# Editing a minibinder against a Bacteroidota RNA 2',3'-cyclic phosphodiesterase

The surface covered by the binder is made mostly of strands and their adjoining loops, where aromatic and aliphatic side chains lie among lysines and arginines. It belongs to an RNA 2',3'-cyclic phosphodiesterase from Bacteroidota, possibly one domain of that protein. The binder is an acidic, 71-residue miniprotein with three helices. All structures and outcomes described here are computed estimates, not measurements.

Target sequence: MKRLFIAIHIKPSEEFLDVFDSIKEQLSDESIKWVEEENIHLTLRFIGEVDEDKARIIADKLHHLKPSSPIIFNIEGLQLFRNFADPKVIVTDIKPTQELSKLAEEINDELLQCGISLPEKPFTPHLTLGRIKRLRDKKLLQELISDLRNHYFQQISCTEFILFESILRPQGPIYKKIATYSQ

Starting binder sequence: QFDDSLDEFEAELFESILRELLELGRDSPYFGDPFDAAEEAMWYLFEFYGPYDDDDLDRLEDAAERIIKKQ

Folding the sequences together gives this model.
């Protein structure tokens, strides 16, 4: 069985990494699992577990969706995903989302033809920076988010997307590229 | 936007991730407390889904207790 997802790999700029490092330092007393630089990505679709034959069928089918022109978007804005008791995930926003949403819909349609059901939940493009395991000073976190609420991190000119396998390790997941789809 | 609810696919995914982490974690820091593996499985799930409300979190914790007790 292979656990698959489709995403845009993000190569953070020096400016992005400088701000990311500053965030980590300001929250250094908190228990947060930060996303490794090489694992920063924008998920287009989580597929789940499939057998090796289905993984091959999916990989072949996605060739129909290679981007015809770059999709341009900004990584900007720092925010927290939903509290169920506490804030749990530190993320950036993505703007604009229209072309990314169209690509996600096209991916979902191709996967449906492979027998992979449509997602039941809306596509909300974002980059995950860190997962909060234990929060000691919620006010400090909220002030940091407010200071960076509209911060511009980086512009991406997206010319490809990737089919990834998620491989679990005790230290955290490794994302293995199964196929790349570029113009 | 992220007012998400736990469905059967997500619950099954959580259980699959937890079983895999428990298997991998026998020789790792996760063996100090098997519920650390449950916490990791929850955060892995939250990368793609959630975050969930307290009732749904209780469902995940109950599933984790059942799986860990069968180990």
């Amino acid at each position: 069985m292979k656990r698959l997802f489709i995403a845009i790999h993000i190569k953070p700029s020096e400016e992005f990494l400088d701000v990311f490092d500053s965030i980590k330092e300001q929250l250094s007393d908190e228990s947060i699992k930060w996303v490794e630089e090489e694992n920063i990505h924008l998920t287009l679709r989580f597929i789940g577990e499939v057998d090796e034959d289905k993984a091959r069928i999916i990989a072949d089918k996605l060739h129909h969706l290679k981007p015809s022109s770059p999709i341009i978007f900004n990584i900007e804005g720092l925010q927290l995903f939903r509290n169920f008791a506490d804030p749990k995930v530190i993320v950036t926003d993505i703007k604009p989302t229209q072309e990314l949403s169209k690509l996600a819909e096209e991916i979902n349609d191709e996967l449906l033809q492979c027998g992979i059901s449509l997602p039941e939940k809306p596509f909300t493009p974002h980059l995950t920076l860190g997962r909060i395991k234990r929060l000691r000073d919620k006010k400090l976190l909220q002030e940091l988010i407010s200071d960076l609420r509209n911060h511009y991190f980086q512009q991406i000119s997206c010319t490809e997307f990737i089919l990834f396998e998620s491989i679990l390790r005790p230290q955290g997941p490794i994302y293995k590229k199964i196929a790349t789809y570029s113009q | 936007q992220f007012d998400d609810s736990l469905d059967e696919f997500e619950a099954e995914l959580f259980e699959s991730i937890l079983r895999e982490l428990l298997e991998l974690g026998r020789d790792s820091p996760y063996f100090g407390d098997p519920f650390d593996a449950a916490e990791e499985a929850m955060w892995y799930l939250f990368e793609f889904y959630g975050p969930y409300d307290d009732d749904d979190l209780d469902r995940l914790e109950d599933a984790a207790e059942r799986i860990i007790k069968k180990q």

Each variant is made from the running best, initially the starting binder, and compared with it. Edited residues always belong to the binder.

## 1. Q1->M and E47->D

Together, Q1->M and E47->D are predicted to strengthen binding. On the binder's second helix, E47 hydrogen-bonds to target Y175; the shorter aspartate keeps that bond and adds a salt bridge to target R131. The N-terminal glutamine only grazes target T124, and methionine is similarly peripheral, brushing T124 and P122. The new charge pair is the likelier source of the gain, although neither edit is isolated. Both pass into the running best.

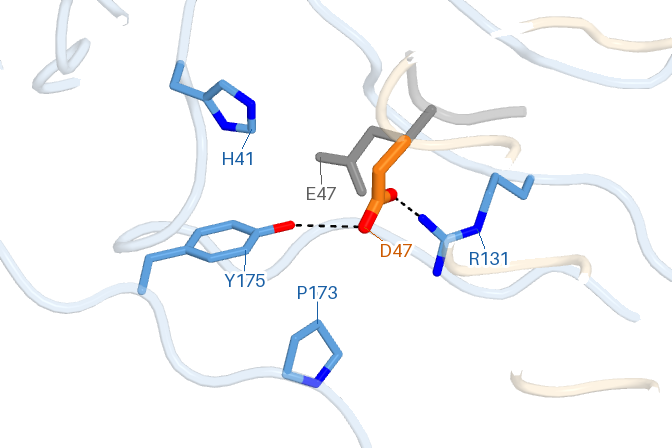
Close-up of E47->D with target H41, R131, P173 and Y175, showing the old side chain in gray, the new one in orange and target residues in blue. These views use one predicted model apiece and draw its polar contacts as dashes; the discussion ignores those that don't recur across predictions.

## 2. E20->L and E40->M

With E20->L and E40->M, computed binding goes down sharply. E20, on the first helix, forms a salt bridge with target R3 and rests against target L168, while E40, on the second, pairs with target K33. Neutral replacements cannot make these salt bridges, which may explain why the variant cannot be placed reliably on the target. It is discarded.

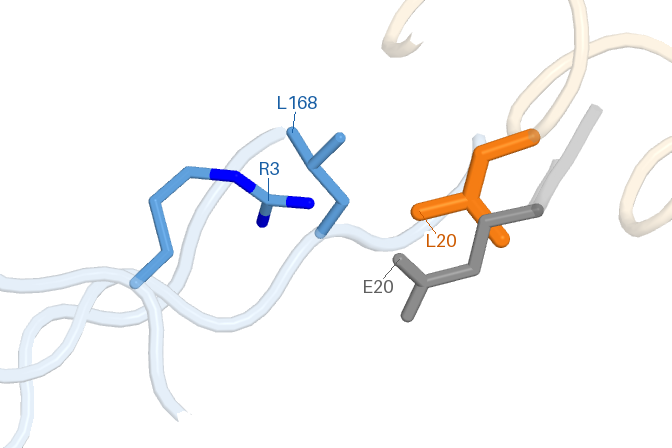
Close-up of E20->L with target R3 and L168.

## 3. W43->Y and P51->N

The pair W43->Y and P51->N is computed to be unfavorable. W43, on the second helix, lies against target R131, I132 and K133; tyrosine contacts K88 and R131 and hydrogen-bonds to the I132 backbone. Loop residue P51 nestles among target F81, R82, K88 and V89, whereas asparagine here only skims F81 and R82. Binder D3 and D4 also lose their contacts with target K121 and R82. These losses may outweigh the gains, which include a salt bridge from binder D54 to target R82. Neither edit is kept.

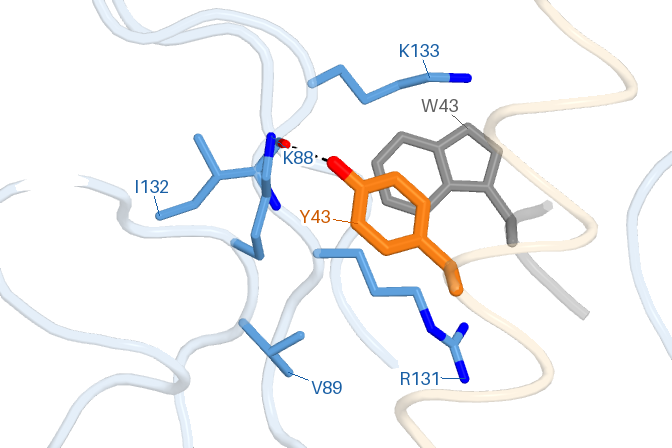
Close-up of W43->Y with target K88, V89, R131, I132 and K133.

## 4. L13->T

L13->T alone makes the modelled interaction much weaker. Both residues contact target F46 from the first helix, but threonine offers less nonpolar surface and is less suited to a helix. Nearby, binder F9 loses its hold on the same ring, and D3 and D4 lose contacts too. New contacts elsewhere do not compensate, suggesting that this aromatic patch needs fuller hydrophobic cover. Leucine stays.

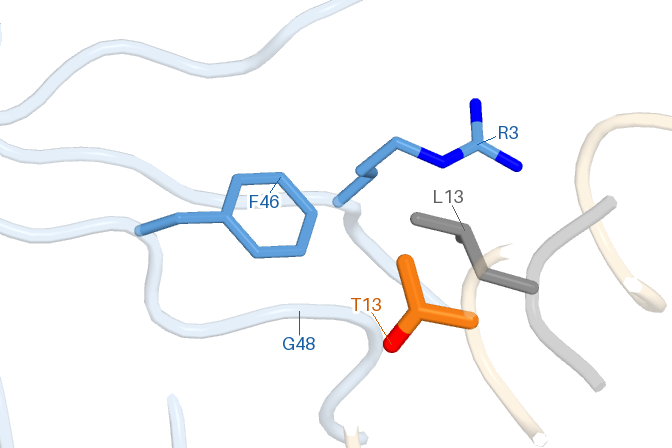
Close-up of L13->T with target R3, F46 and G48.

## 5. E10->Q, F46->L and P51->N

Combining E10->Q, F46->L and P51->N greatly reduces predicted binding. In the running best, E10 on the first helix forms a salt bridge with target K121, the binder's own F46 lightly meets target R131, and P51 sits by target F81 and its neighbors. The edits remove a charge, an aromatic ring and a backbone restraint at once. Without a dependable model of the complex, their effects cannot be separated, and the variant is dropped.

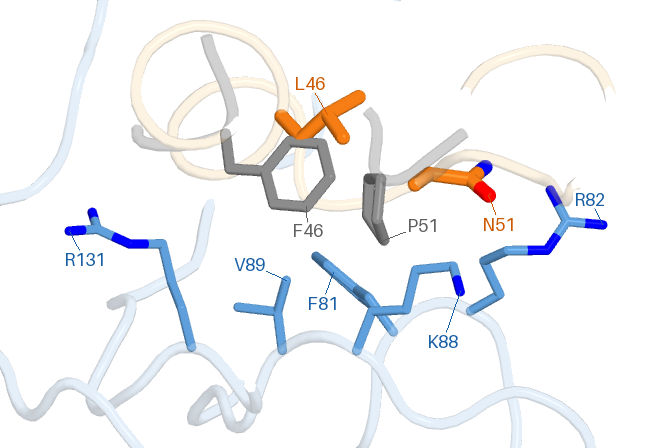
Close-up of P51->N and F46->L, with the variant laid onto the earlier design's pose, showing target F81, R82, K88, V89 and R131.

## 6. L13->I and E20->Y

L13->I with E20->Y is computed to be strongly unfavorable. Isoleucine retains hydrophobic character at the position facing target F46, but like threonine it branches close to the backbone, which helices accommodate less readily. Tyrosine cannot reproduce the salt bridge from E20 to target R3. Either could contribute, though the bound arrangement is too uncertain to tell. The running best stands.

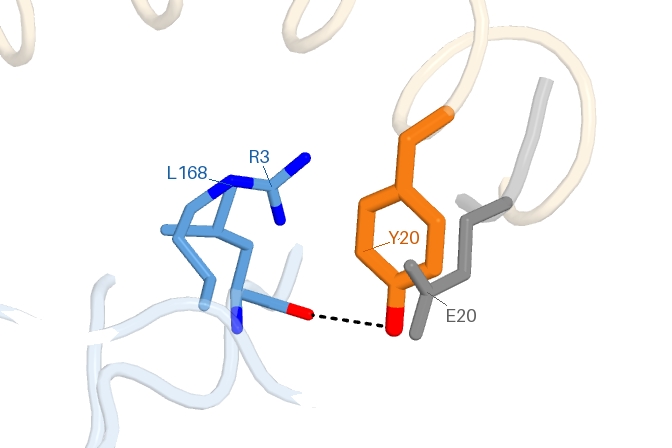
Close-up of E20->Y with target R3 and L168.

## 7. E10->Q, M42->I and P51->N

Computed binding falls steeply with E10->Q, M42->I and P51->N. M42, on the second helix, has no consistent contact with the target, so any effect there may act through the binder's fold. The other edits again neutralize the partner of target K121 and replace the proline beside target F81. No reliable complex emerges to distinguish these possibilities, and nothing is carried forward.

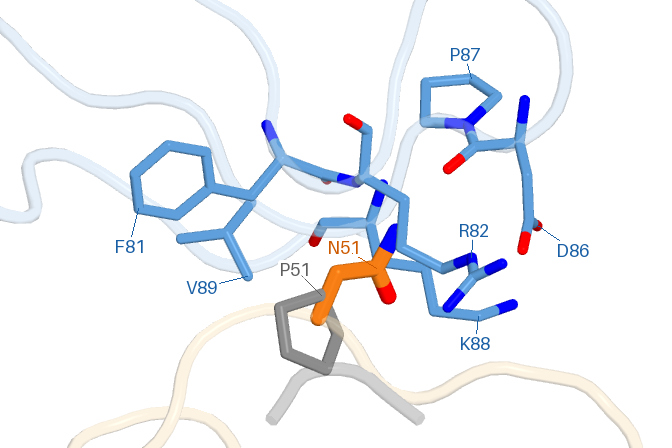
Close-up of P51->N, with the variant laid onto the earlier design's pose, showing target F81, R82, D86, P87, K88 and V89.

## 8. M1->L, Y44->W and P51->A

The edits M1->L, Y44->W and P51->A are predicted to weaken binding greatly. Y44, on the second helix, fits among target R3, S166, L168 and P173 and hydrogen-bonds to S166. Tryptophan is bulkier and lacks the hydroxyl, so it may fit poorly. Alanine also offers less surface than P51, while M1 has little contact to lose. The variant's placement is unresolved, leaving these explanations tentative, and it is set aside.

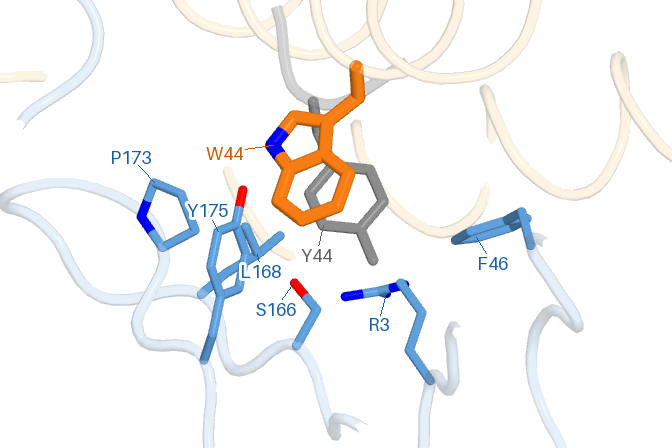
Close-up of Y44->W with target R3, F46, S166, L168, P173 and Y175.

## 9. F2->P, E10->Q and L45->Q

After F2->P, E10->Q and L45->Q, the modelled interaction gets far weaker. The edits remove a ring that lies against target F81 and T124, the charge facing target K121, and a second-helix leucine that has no stable target contact and may support the fold. Like the earlier variants containing Q10, this one has no trustworthy bound structure, but accompanying edits could be responsible each time. The running best is retained.

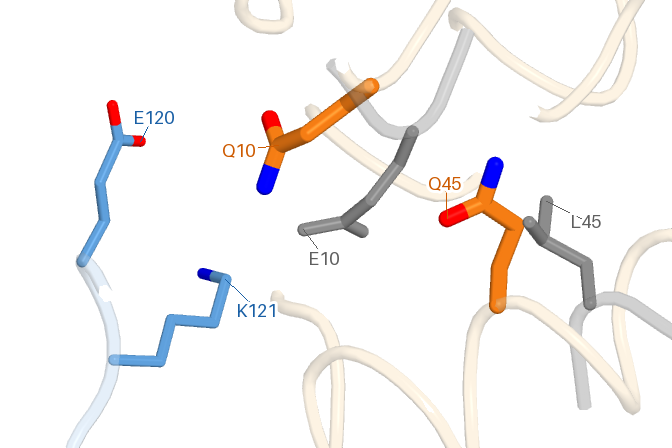
Close-up of E10->Q and L45->Q with target E120 and K121.

## 10. L21->F, E40->D and D47->L

Predicted binding is much reduced by L21->F, E40->D and D47->L. Phenylalanine enlarges a first-helix side chain resting on target L168, and aspartate shortens the reach toward target K33. Leucine at 47 can make neither the salt bridge to target R131 nor the hydrogen bond to target Y175. A nonpolar group seems ill suited to those partners, but the complex is not modelled reliably enough to confirm this. All three edits are dropped.

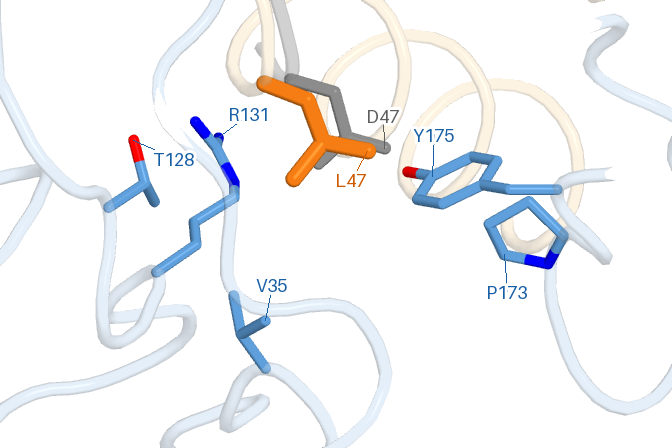
Close-up of D47->L with target V35, T128, R131, P173 and Y175.

## 11. W43->Q and F48->M

W43->Q and F48->M together send computed binding far down. Both remove rings from the second helix: W43 covers target R131, I132 and K133, and F48 sits against target F5, T43 and F46. Flexible side chains may fill these sites less well than flat rings, although the variant gives no credible bound structure to inspect. It is not kept.

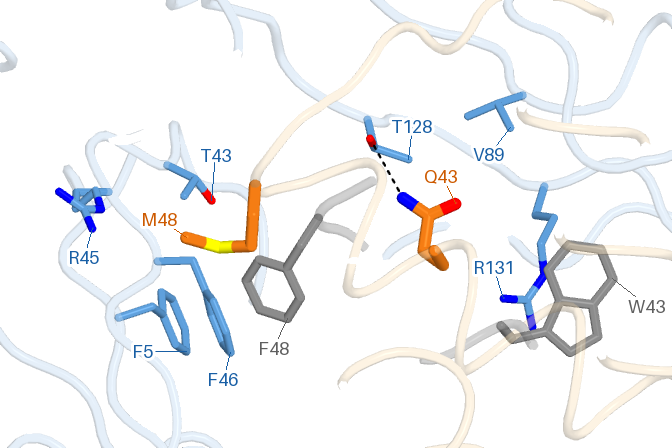
Close-up of F48->M and W43->Q with target F5, T43, R45, F46, V89, T128 and R131.

## 12. W43->Y, Y49->F and L57->V

With W43->Y, Y49->F and L57->V, predicted binding is improved. Tyrosine preserves the tryptophan's contacts with target R131 and K133 and exchanges packing against I132 for a hydrogen bond to its backbone. Position 49 still meets target F46 after losing its hydroxyl, and position 57, on the third helix, still just reaches target K88. Binder D47 loses its hydrogen bond to target Y175. Y43 makes the same backbone bond in unfavorable variant 3, so that bond alone does not account for the outcome. All three edits join the running best.

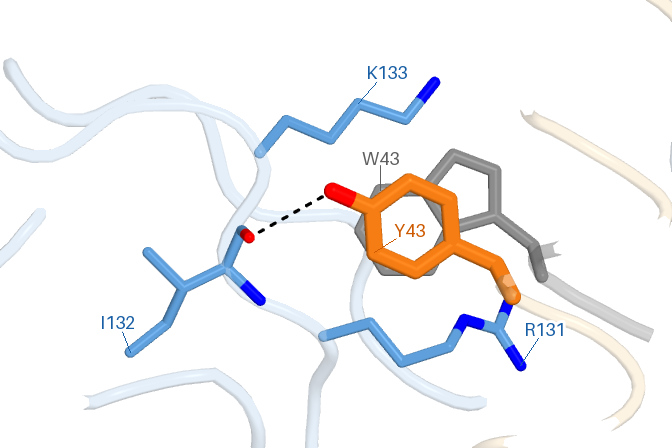
Close-up of W43->Y with target R131, I132 and K133.

## 13. D3->I, L6->F and S16->N

The set D3->I, L6->F and S16->N is computed to be highly unfavorable. In the N-terminal loop, D3 contacts target K121 and L6 brushes it; neither replacement engages the target consistently. On the first helix, asparagine preserves the serine's hydrogen bond to target E49. Binder M1 and F2 lose target T124, and Y44 loses target P173, suggesting a disturbance beyond the edited sites. The variant is discarded.

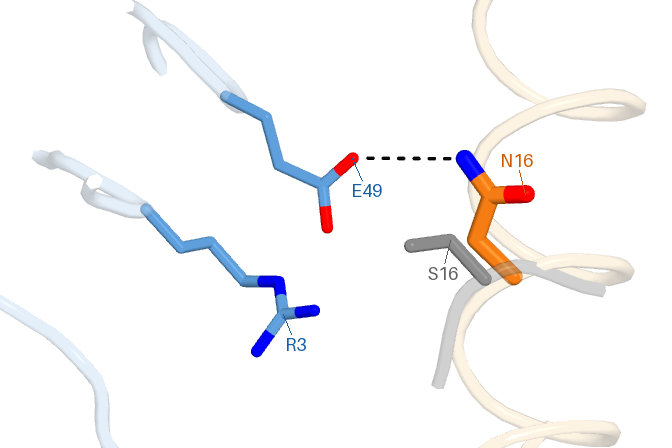
Close-up of S16->N with target R3 and E49.

## 14. L13->T

L13->T, now made in the updated running best, is predicted to weaken binding, though less severely than in variant 4. Threonine again contacts target F46, but binder I17, a helical turn away, loses target L168. Both tests suggest that leucine supports the packing of its neighbors along the first helix, and it remains in place.

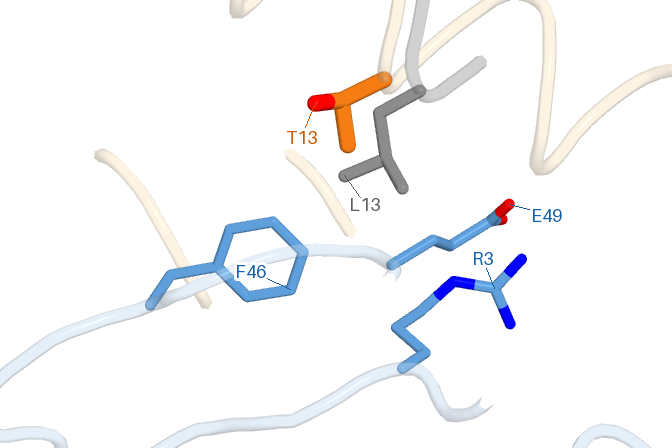
Close-up of L13->T with target R3, F46 and E49.

## 15. Y43->W, F48->M and P51->N

The modelled interaction gets much weaker with Y43->W, F48->M and P51->N. Tryptophan restores packing against target I132 but gives up the backbone hydrogen bond. Methionine keeps only target F46, losing the phenylalanine's contacts with F5 and T43. Asparagine leaves target K88 and V89 but bonds to the R82 backbone. Binder M1 and F2 lose contacts, while D47 gains hydrogen bonds to target H126 and T128. Poorer filling at 48 would also fit variant 11, though neither isolates it. The running best is unchanged.

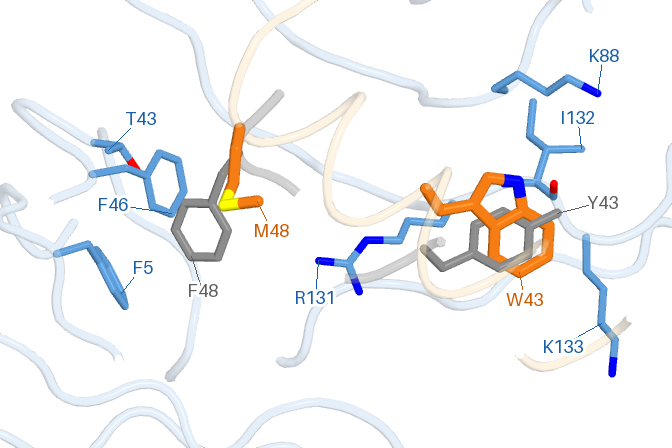
Close-up of Y43->W and F48->M with target F5, T43, F46, K88, R131, I132 and K133.

## 16. P51->N

With P51->N alone, computed binding goes up. Asparagine keeps the proline's contacts with target F81 and R82 and adds a hydrogen bond to the R82 backbone, which proline cannot donate. It relinquishes target K88 and V89, but binder Y43 now reaches both. This apparently outweighs the loss of contacts from binder M1 and F2 to target T124, and from F2 to F81. The earlier losses with N51 may therefore reflect accompanying edits or a different background. The edit is carried forward.

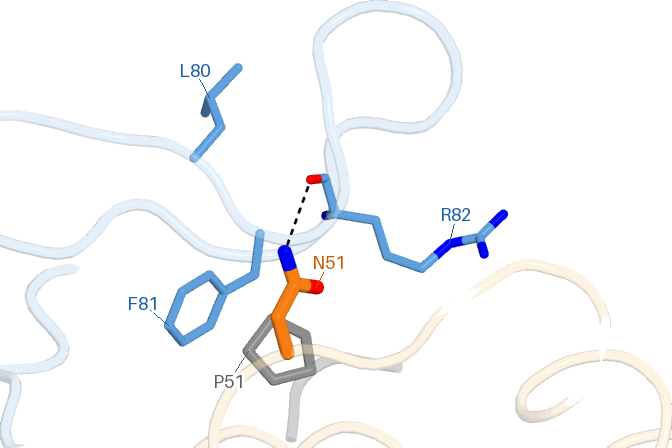
Close-up of P51->N, with the old binder laid onto the new pose, showing target L80, F81 and R82.

## 17. S28->Q

S28->Q reduces predicted binding. The small loop serine lies against target P170, whereas glutamine finds no lasting contact. Binder Y43 also loses target V89, and binder F46 loses target F81 and its backbone hydrogen bond to H126, although hydrogen bonds appear elsewhere. The longer side chain may shift how the binder sits, but the contacts do not show how. Serine is retained.

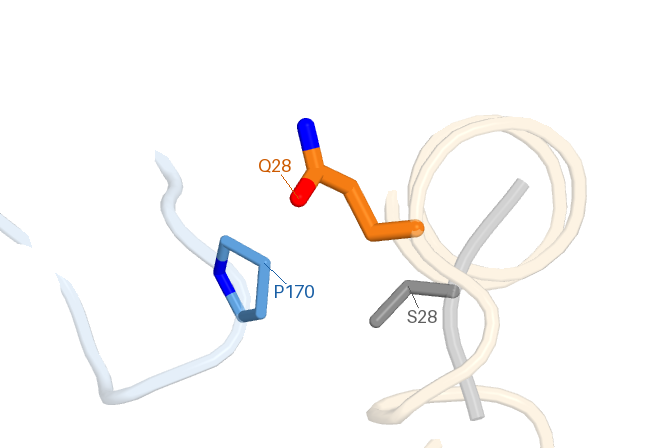
Close-up of S28->Q with target P170.

## The resulting design and what the target favors

Variant 16 is the best overall, carrying Q1->M, W43->Y, E47->D, Y49->F, P51->N and L57->V. Its predicted binding is far stronger than that of the starting binder, and its interface is modelled with confidence.

Final binder sequence: MFDDSLDEFEAELFESILRELLELGRDSPYFGDPFDAAEEAMYYLFDFFGNYDDDDVDRLEDAAERIIKKQ

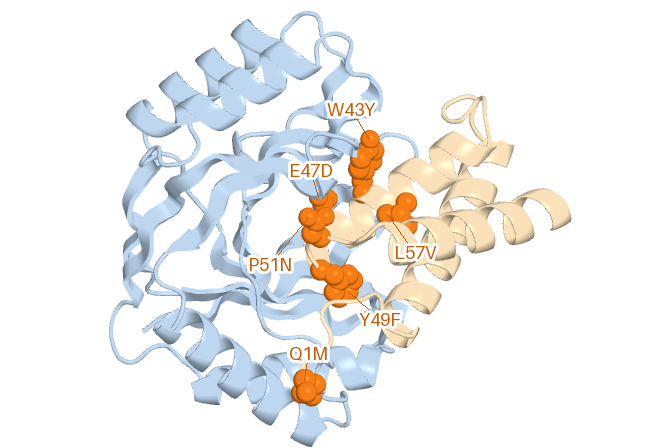
The whole final complex, with the target in pale blue, the binder in pale orange and side chains that differ from the start as orange spheres.

The predictions favor hydrophobic cover for target F46, supplied by binder F9, L13, Y44, F48 and F49, and for target L168, supplied by I17, L21, L24 and Y44. On the second helix they favor aromatic rings: Y43 beside target R131 and K133, Y44 bonded to target S166, F46 against target F81 and V89, and F48 against target F5. Acidic side chains meet the surrounding positive charges, pairing binder E10 with target K121, E20 with R3, E40 with K33 and K133, and D47 with R131. In the loops, asparagine at 51 suits the target's R82 backbone in this background, and a small serine at 28 suits target P170.

The clearest edits to avoid are threonine at 13 and glutamine at 28, each computed to be unfavorable on its own. The predictions also argue against neutralizing the paired acids, enlarging Y44 or removing the rings at 43 and 48, though that evidence comes only from combined edits.